Student: The target is the rubrerythrin diiron-binding domain-containing protein from Candidatus Methanosuratincola.

Target sequence: MQLGTFGAILKFASELEDAASNFYDEAAKKSSPEVQKIFSDFANASKKNKQLIERTRRMEMQEMVLEAITGIDSDNYKTDTSICAEEKKNVVKAIEIESTIKRFYEDSMGKLGFLPNVKRTLAKLAAEKQERIKRLQGL

Starting nanobody, numbered sequentially along the chain: EVQLVESGGGVVQPGGSLRLSCVASRIILRLEIVAWYRQTPGNQRDWLATILTNGRLLYADSVKGRFTVSRDNAKNTVYLQMNSLRPEDTALYYCRDLNYGYWGQGTLVTVSS

Co-folded model of the target and the binder:
């Protein structure tokens, strides 16, 4: 689906963070103590990211920015969030999920220069995803 | 358009070995985190092995001890060494760049007498 407005982009961002949170909550239940702690931390962080995204969307909608956006299609950012029995498969899936979300934020930042507050929020979120990927590689 | 290319597939007898290669079609794509998958007709792709940025190796239990992943940074190439091949290893083998999610088109491995 083409995401033609900043509101549509941020709504999809919220859905991605929600899906990541759900993946981490469920994967943590099947994980060794070290992995469980990290997955639980990431689930909680994704919930906070969703809240930040939703607040940002509400604040910027008050200004009624109508500039059309092209080149962002939600179908390019799909991930497999199903839970595997093998812990190593879930760690690899986590890396895939976070890399996809990071790429979505980076691509979206490139389209939102006319909204510098939104762009800065997406840059912060992308950096947080990169840090998650680094921590996941340590497992 | 950035793509990955697998090569090295072929026909081999049970107990044999093959080495698959994974390269990026464009030089700008550095292969840092690469995973190998395989797929049989009618099934989802099955994860086999991953090499991480720091060089750590992760293997699915089904291939541990038989398959080895390596990377040659100078050639920007990732390899999958497959030893002690069995008929059930017959599949289409894919590499995937996990930083950007690019897939290759696959290389066919057939293990039969």
């Amino acid at each position: 689906m083409q995401l033609g407005t900043f509101g549509a982009i941020l709504k999809f961002a919220s859905e991605l963070e929600d899906a990541a949170s759900n993946f981490y909550d469920e994967a943590a239940k099947k994980s060794s103590p070290e992995v469980q702690k990290i997955f639980s931390d990431f689930a909680n962080a994704s919930k906070k990211n969703k809240q930040l995204i939703e607040r940002t969307r509400r604040m910027e909608m008050q200004e009624m920015v109508l500039e059309a956006i092209t080149g962002i299609d939600s179908d390019n950012y799909k991930t497999d969030t199903s839970i595997c029995a093998e812990e190593k498969k879930n760690v690899v899936k986590a890396i895939e999920i976070e890399s996809t979300i990071k790429r979505f934020y980076e691509d979206s930042m490139g389209k939102l220069g006319f909204l510098p507050n939104v762009k800065r929020t997406l840059a912060k979120l992308a950096a947080e995803k990169q840090e998650r990927i680094k921590r996941l590689q340590g497992l | 358009e950035v793509q990955l290319v697998e090569s090295g597939g072929g026909v081999v007898q049970p107990g044999g070995s093959l080495r698959l290669s994974c390269v990026a079609s464009r030089i700008i794509l550095r292969l840092e985190i690469v995973a190998w998958y395989r797929q049989t007709p009618g099934n989802q792709r099955d994860w086999l092995a991953t090499i991480l940025t720091n060089g750590r190796l992760l293997y699915a239990d089904s291939v541990k001890g038989r398959f080895t992943v390596s990377r040659d940074n100078a050639k920007n190439t990732v390899y999958l060494q497959m030893n002690s091949l069995r008929p059930e290893d017959t599949a289409l083998y894919y590499c995937r760049d996990l930083n950007y999610g690019y897939w290759g088109q696959g290389t066919l491995v057939t293990v039969s007498s």

Tutor: All the structures and binding outcomes here are computational predictions, and none has been measured.

Student: What happens with Asn54→Ser + Leu98→Lys in the nanobody?

Tutor: That design ranks far worse than the start. The binder's Asn54, in CDR2, only grazed target Gln137, whereas Leu98, in CDR3, lay against target Ile95 and Glu96 and hydrogen-bonded through its backbone to target Ser99. The variant has no reliable placement. Putting a charge beside Ile95 may be costly, but the two substitutions cannot be separated.

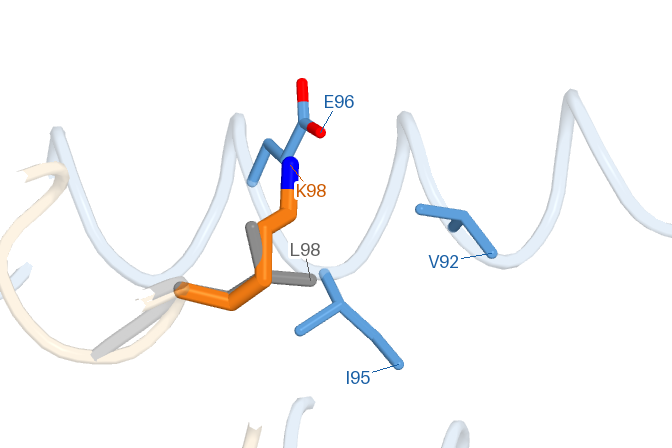
Leu98→Lys, overlaid on the earlier pose, near target Val92, Ile95 and Glu96, with the old side chain gray, the new one orange and the target blue. Here and below, any dashes link polar atoms that lie close in one sampled model; the description keeps to bonds found in a majority of the models.

Student: What about Arg56→Met, in CDR2?

Tutor: It also ranks far worse. The binder's arginine donated hydrogen bonds to the backbone of target Gln137 and Leu139. Methionine has neither the donor groups nor the charge, which may be why the predicted complex becomes uncertain.

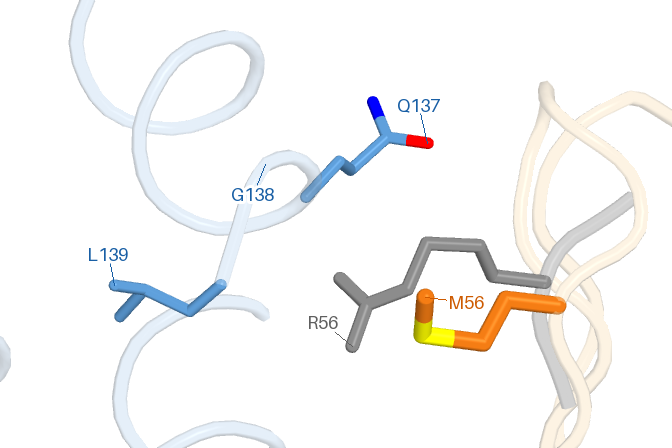
Arg56→Met beside target Gln137, Gly138 and Leu139.

Student: And Asn99→Phe, in CDR3?

Tutor: This is computed to be unfavorable. The asparagine hardly reached target Ser99. Phenylalanine rests against target Lys102, but binder Leu98 loses its contact with target Ile95. The rigid ring may gain its contact at a neighbor's expense.

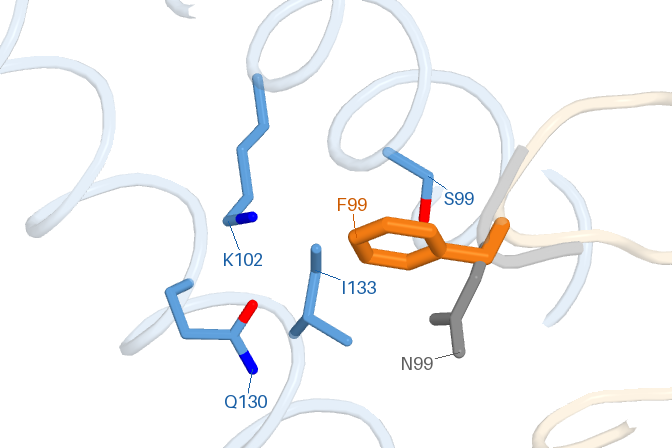
Asn99→Phe among target Ser99, Lys102, Gln130 and Ile133.

Student: How does Tyr100→Trp fare, one step along that loop?

Tutor: It ranks worse than the start. Both residues hydrogen-bond through their backbone to target Arg103, so the larger ring adds no contact. Elsewhere, the binder's framework Asp61 loses its backbone hydrogen bond to target Glu86, which could reflect a small shift of the whole nanobody.

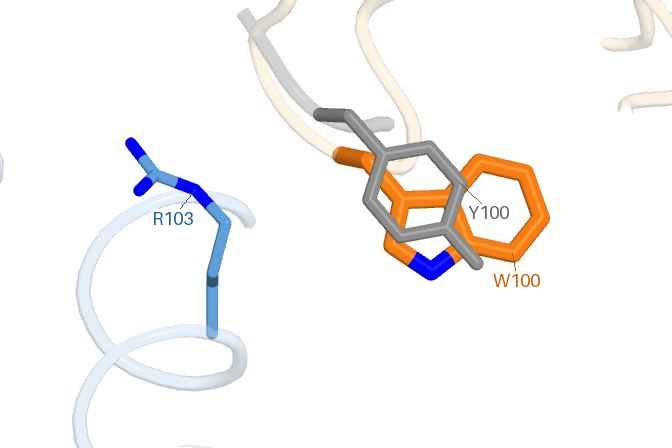
Tyr100→Trp next to target Arg103.

Student: What does Tyr100→Met do?

Tutor: It ranks better and becomes the current lead. Methionine keeps the backbone bond to target Arg103 and also packs against that residue. A flexible chain plausibly fits along the arginine more easily than either aromatic side chain. Binder Leu98 loses target Ile95 here too, so that loss alone does not decide an outcome.

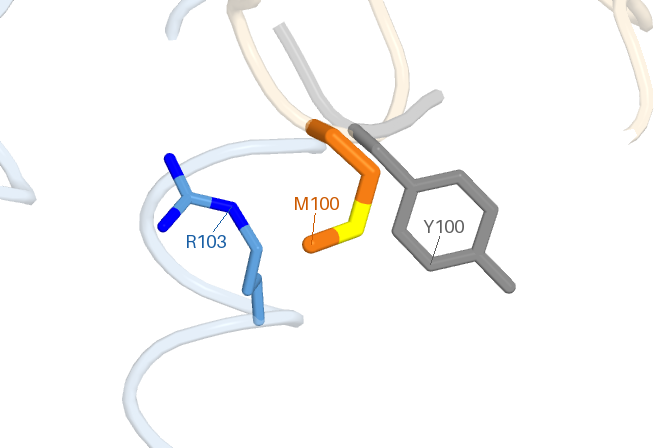
Tyr100→Met alongside target Arg103.

Student: With Met100 in place, what about Tyr59→Leu in CDR2?

Tutor: The ranking is essentially unchanged, so Tyr59 stays. In the current lead it only brushes target Glu86 and Lys88. Leucine makes a backbone hydrogen bond to Lys88, while binder Arg56 stops packing against target Leu139. A backbone bond needs no particular side chain, and the ring seems to contribute little.

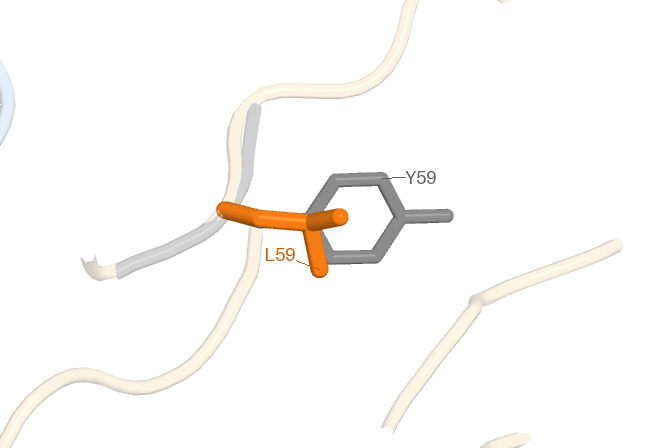
Tyr59→Leu, with no target residue near enough to be drawn.

Student: And Leu52→Val, also in CDR2?

Tutor: It ranks about level with the current lead and is not kept. Valine sits against target Gln137 just as leucine does, so a shorter side chain appears sufficient.

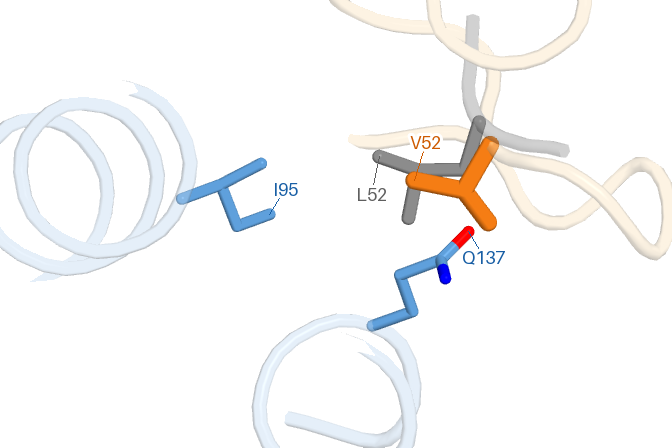
Leu52→Val near target Ile95 and Gln137.

Student: What comes of Leu52→Pro + Thr53→Ile?

Tutor: The pair is computed to be strongly unfavorable. Binder Leu52 leaned on target Gln137, and Thr53 hydrogen-bonded to it through both backbone and side chain. No dependable pose emerges afterward. Isoleucine removes the hydroxyl and proline constrains the backbone, so either could disturb this part of CDR2.

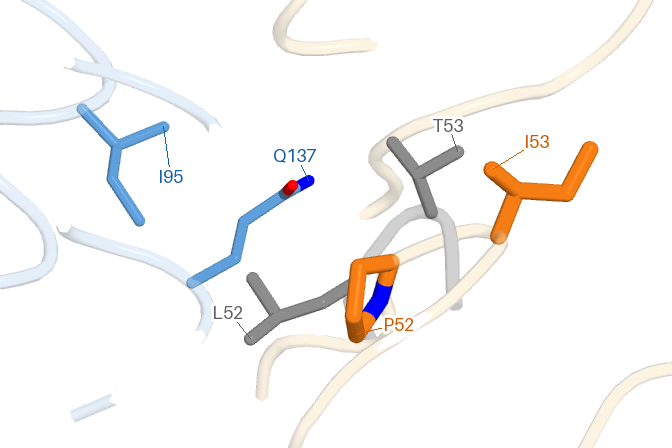
Leu52→Pro + Thr53→Ile near target Ile95 and Gln137.

Student: Back in CDR3, how does Gly101→Leu do?

Tutor: This design ranks better and takes over as the current lead. Glycine had no consistent contact with the target. Leucine lies against the helix at target Ser99 and Thr100, and binder Leu98 regains its contact with target Ile95. The likely benefit is that a nonpolar side chain covers surface that glycine left unused.

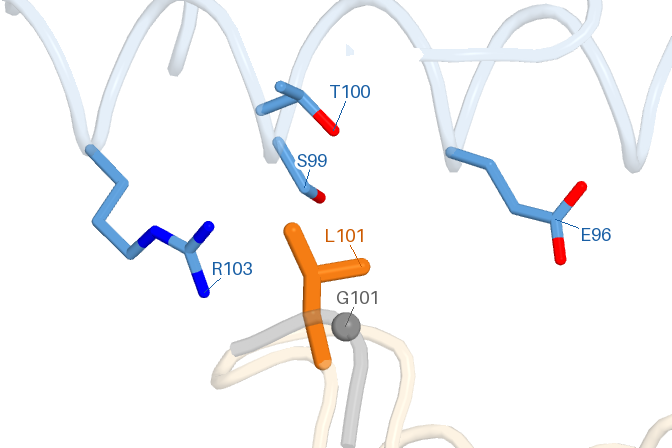
Gly101→Leu facing target Glu96, Ser99, Thr100 and Arg103.

Student: Building on Met100 and Leu101, what about Leu58→Tyr + Tyr59→His?

Tutor: That ranks far worse, and the binder's position becomes unclear. Both CDR2 residues made only glancing contacts, Leu58 with target Lys88 and Val92, and Tyr59 with target Glu86. Losing those hardly explains so large a drop. Tyrosine might crowd position 58, but that substitution is not isolated.

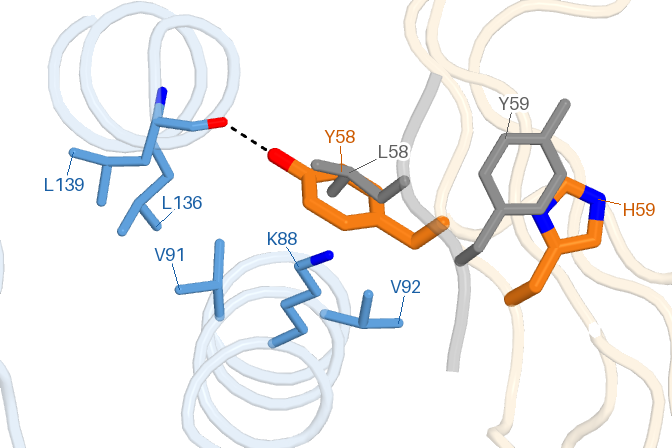
Leu58→Tyr + Tyr59→His near target Lys88, Val91, Val92, Leu136 and Leu139.

Student: And Arg56→Lys + Tyr59→Phe?

Tutor: Together they make no appreciable difference, and the current lead stands. Binder Arg56 bonded to the backbone of target Gln137, Gly138 and Leu139, and packed against Leu139. Lysine retains only the bond to Leu139, while Phe59 skims target Glu86 and Lys88. Set beside the methionine result, this suggests that a positive donor at 56 matters more than the full set of bonds.

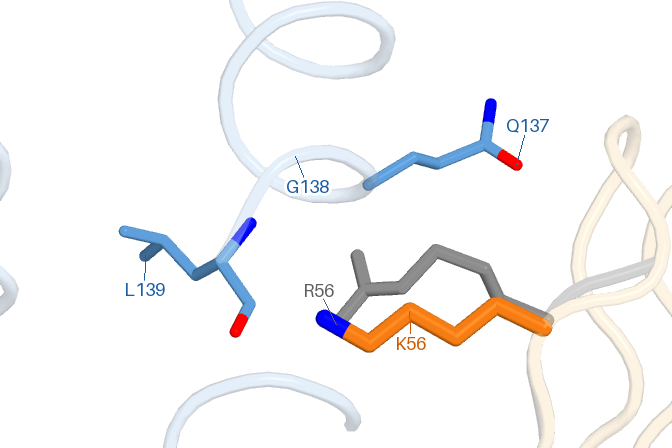
Arg56→Lys beside target Gln137, Gly138 and Leu139.

Student: What happens with Ile33→Tyr + Leu98→Asn?

Tutor: The combination is computed to be highly unfavorable. In CDR1, Ile33 touched target Gln137, whereas tyrosine meets target Ile95. Binder Asn98 packs against and hydrogen-bonds to target Ser99, but lacks leucine's contacts with target Ile95 and Glu96. The salt bridge from binder Arg96 to target Glu96 disappears, and binder Leu101 moves from target Ser99 and Thr100 to Asn76. The interface seems to have slipped.

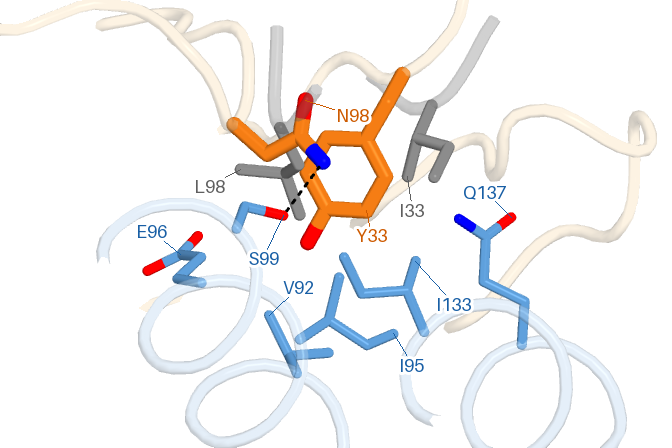
Ile33→Tyr + Leu98→Asn among target Val92, Ile95, Glu96, Ser99, Ile133 and Gln137.

Student: What does Ile33→Tyr do by itself?

Tutor: It too ranks far worse. Where isoleucine fitted against target Gln137, tyrosine leaves no trustworthy arrangement of the complex, perhaps because the space is too tight for a ring. This substitution alone is enough for a large drop, so the previous design says little about Asn98.

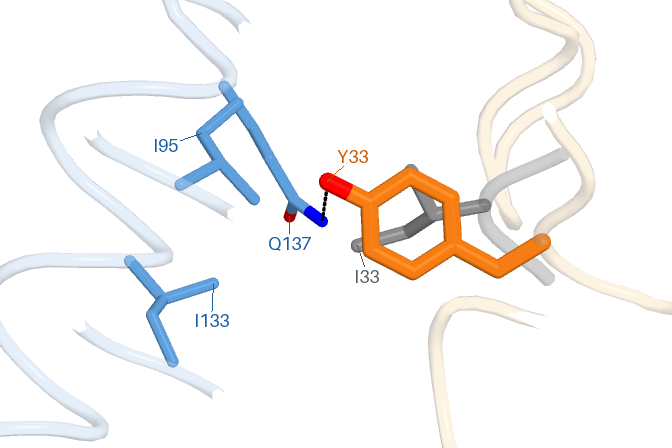
Ile33→Tyr near target Ile95, Ile133 and Gln137.

Student: How about Thr53→Leu + Arg96→Asn?

Tutor: The design falls far below the current lead in the ranking. Binder Thr53 hydrogen-bonded to target Gln137, and Arg96, in CDR3, formed the salt bridge with target Glu96. With both the hydroxyl and the charge gone, the prediction settles on no clear pose. Either loss could be responsible.

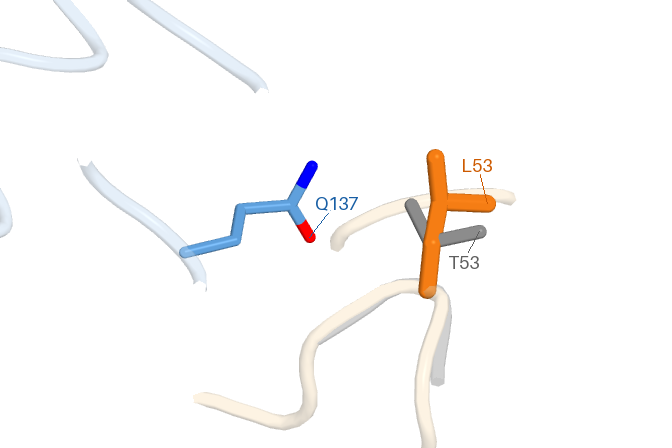
Thr53→Leu, overlaid on the earlier pose, beside target Gln137.

Student: And Thr53→Ser?

Tutor: It ranks about the same, and Thr53 stays. Serine preserves both the backbone and side-chain hydrogen bonds to target Gln137, and binder Asn54 gains one to that residue's backbone. A small hydroxyl side chain seems to be what counts, which fits the isoleucine and leucine designs, though each carried another substitution.

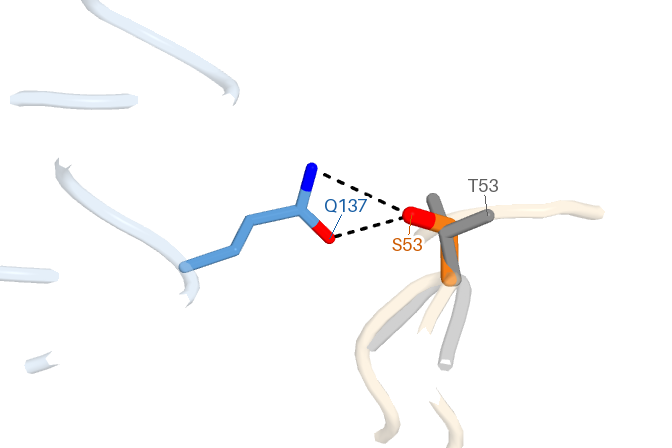
Thr53→Ser next to target Gln137.

Student: What is the effect of Leu52→Asn?

Tutor: It is computed to be roughly neutral and is not carried forward. Asparagine packs against target Gln137, as leucine did, and adds a hydrogen bond to its backbone. That bond may merely repay the cost of taking a polar group out of water.

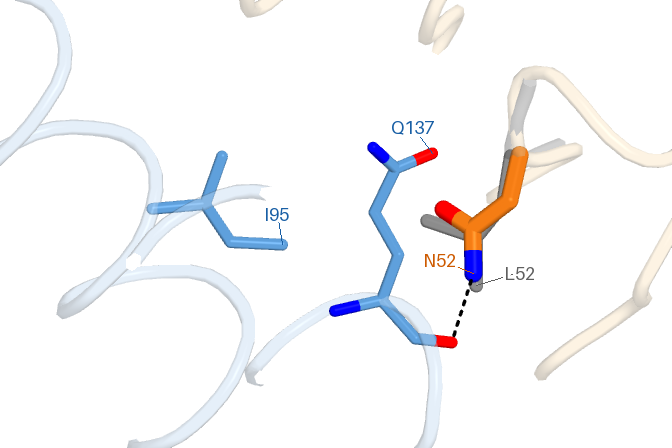
Leu52→Asn near target Ile95 and Gln137.

Student: What about Leu57→Thr + Asn99→Leu?

Tutor: This pair is computed to be favorable, and both substitutions enter the current lead. Binder position 57, in CDR2, has no persistent target contact before or after. At binder position 99, asparagine's faint touch on target Ser99 gives way to leucine packing against target Ile133. That nonpolar match, which phenylalanine did not make, is a plausible explanation, but a contribution from Thr57 cannot be excluded.

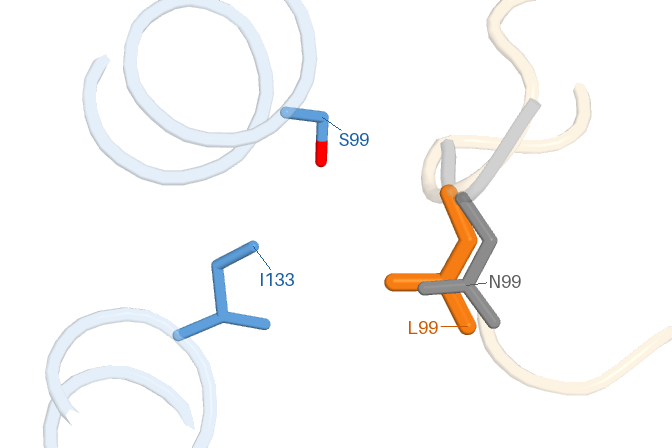
Asn99→Leu near target Ser99 and Ile133.

Student: And Arg56→Glu on that background?

Tutor: It ranks worse, so Arg56 remains. Its hydrogen bonds to the backbone of target Gln137 and Leu139 are replaced by a marginal contact with Gln137. Glutamate cannot donate to backbone carbonyls, and its negative charge probably suits them poorly. The contacts do not explain why the drop is milder than with methionine.

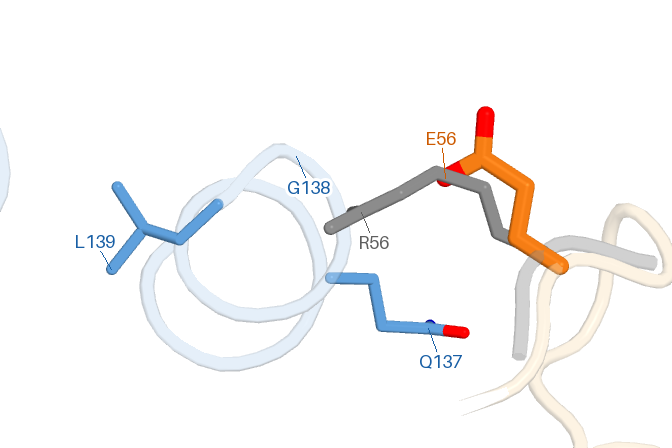
Arg56→Glu beside target Gln137, Gly138 and Leu139.

Student: Which design is best overall?

Tutor: The one carrying Leu57→Thr + Asn99→Leu + Tyr100→Met + Gly101→Leu. It ranks far better than the start, and its interface is predicted with confidence.

Final sequence: EVQLVESGGGVVQPGGSLRLSCVASRIILRLEIVAWYRQTPGNQRDWLATILTNGRTLYADSVKGRFTVSRDNAKNTVYLQMNSLRPEDTALYYCRDLLMLYWGQGTLVTVSS

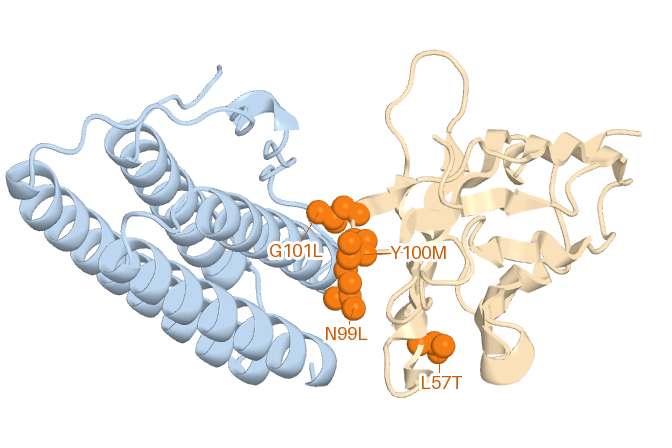
The whole final complex, with the target pale blue, the binder pale orange and the side chains that differ from the start as orange spheres.

Student: So what does this target want from a binder?

Tutor: Around target Gln137 and Leu139, the predictions favor a compact fit with hydrogen-bond donors. That means isoleucine at binder position 33, threonine or serine at 53, and arginine, or possibly lysine, at 56. Binder position 52 accepts leucine, valine or asparagine.

Along the target helices, they favor nonpolar, nonaromatic side chains in CDR3. Binder Leu98 covers target Ile95 and Glu96, Leu99 meets target Ile133, and Leu101 lies on target Ser99 and Thr100. Methionine is preferred at binder position 100, although its contact with target Arg103 is not evident in the final model.

Target Glu96 pairs with binder Arg96 and framework Tyr37, while binder Trp47 rests on target Lys88, Lys89 and Val92. These contacts look worth preserving, though none of those binder residues was changed alone.

The predictions disfavor aromatic rings at binder positions 33 and 99, tryptophan at 100, and loss of the positive donor at 56. Nonpolar replacements at 53 and a charge at 98 are also suspect, but that evidence comes only from paired substitutions.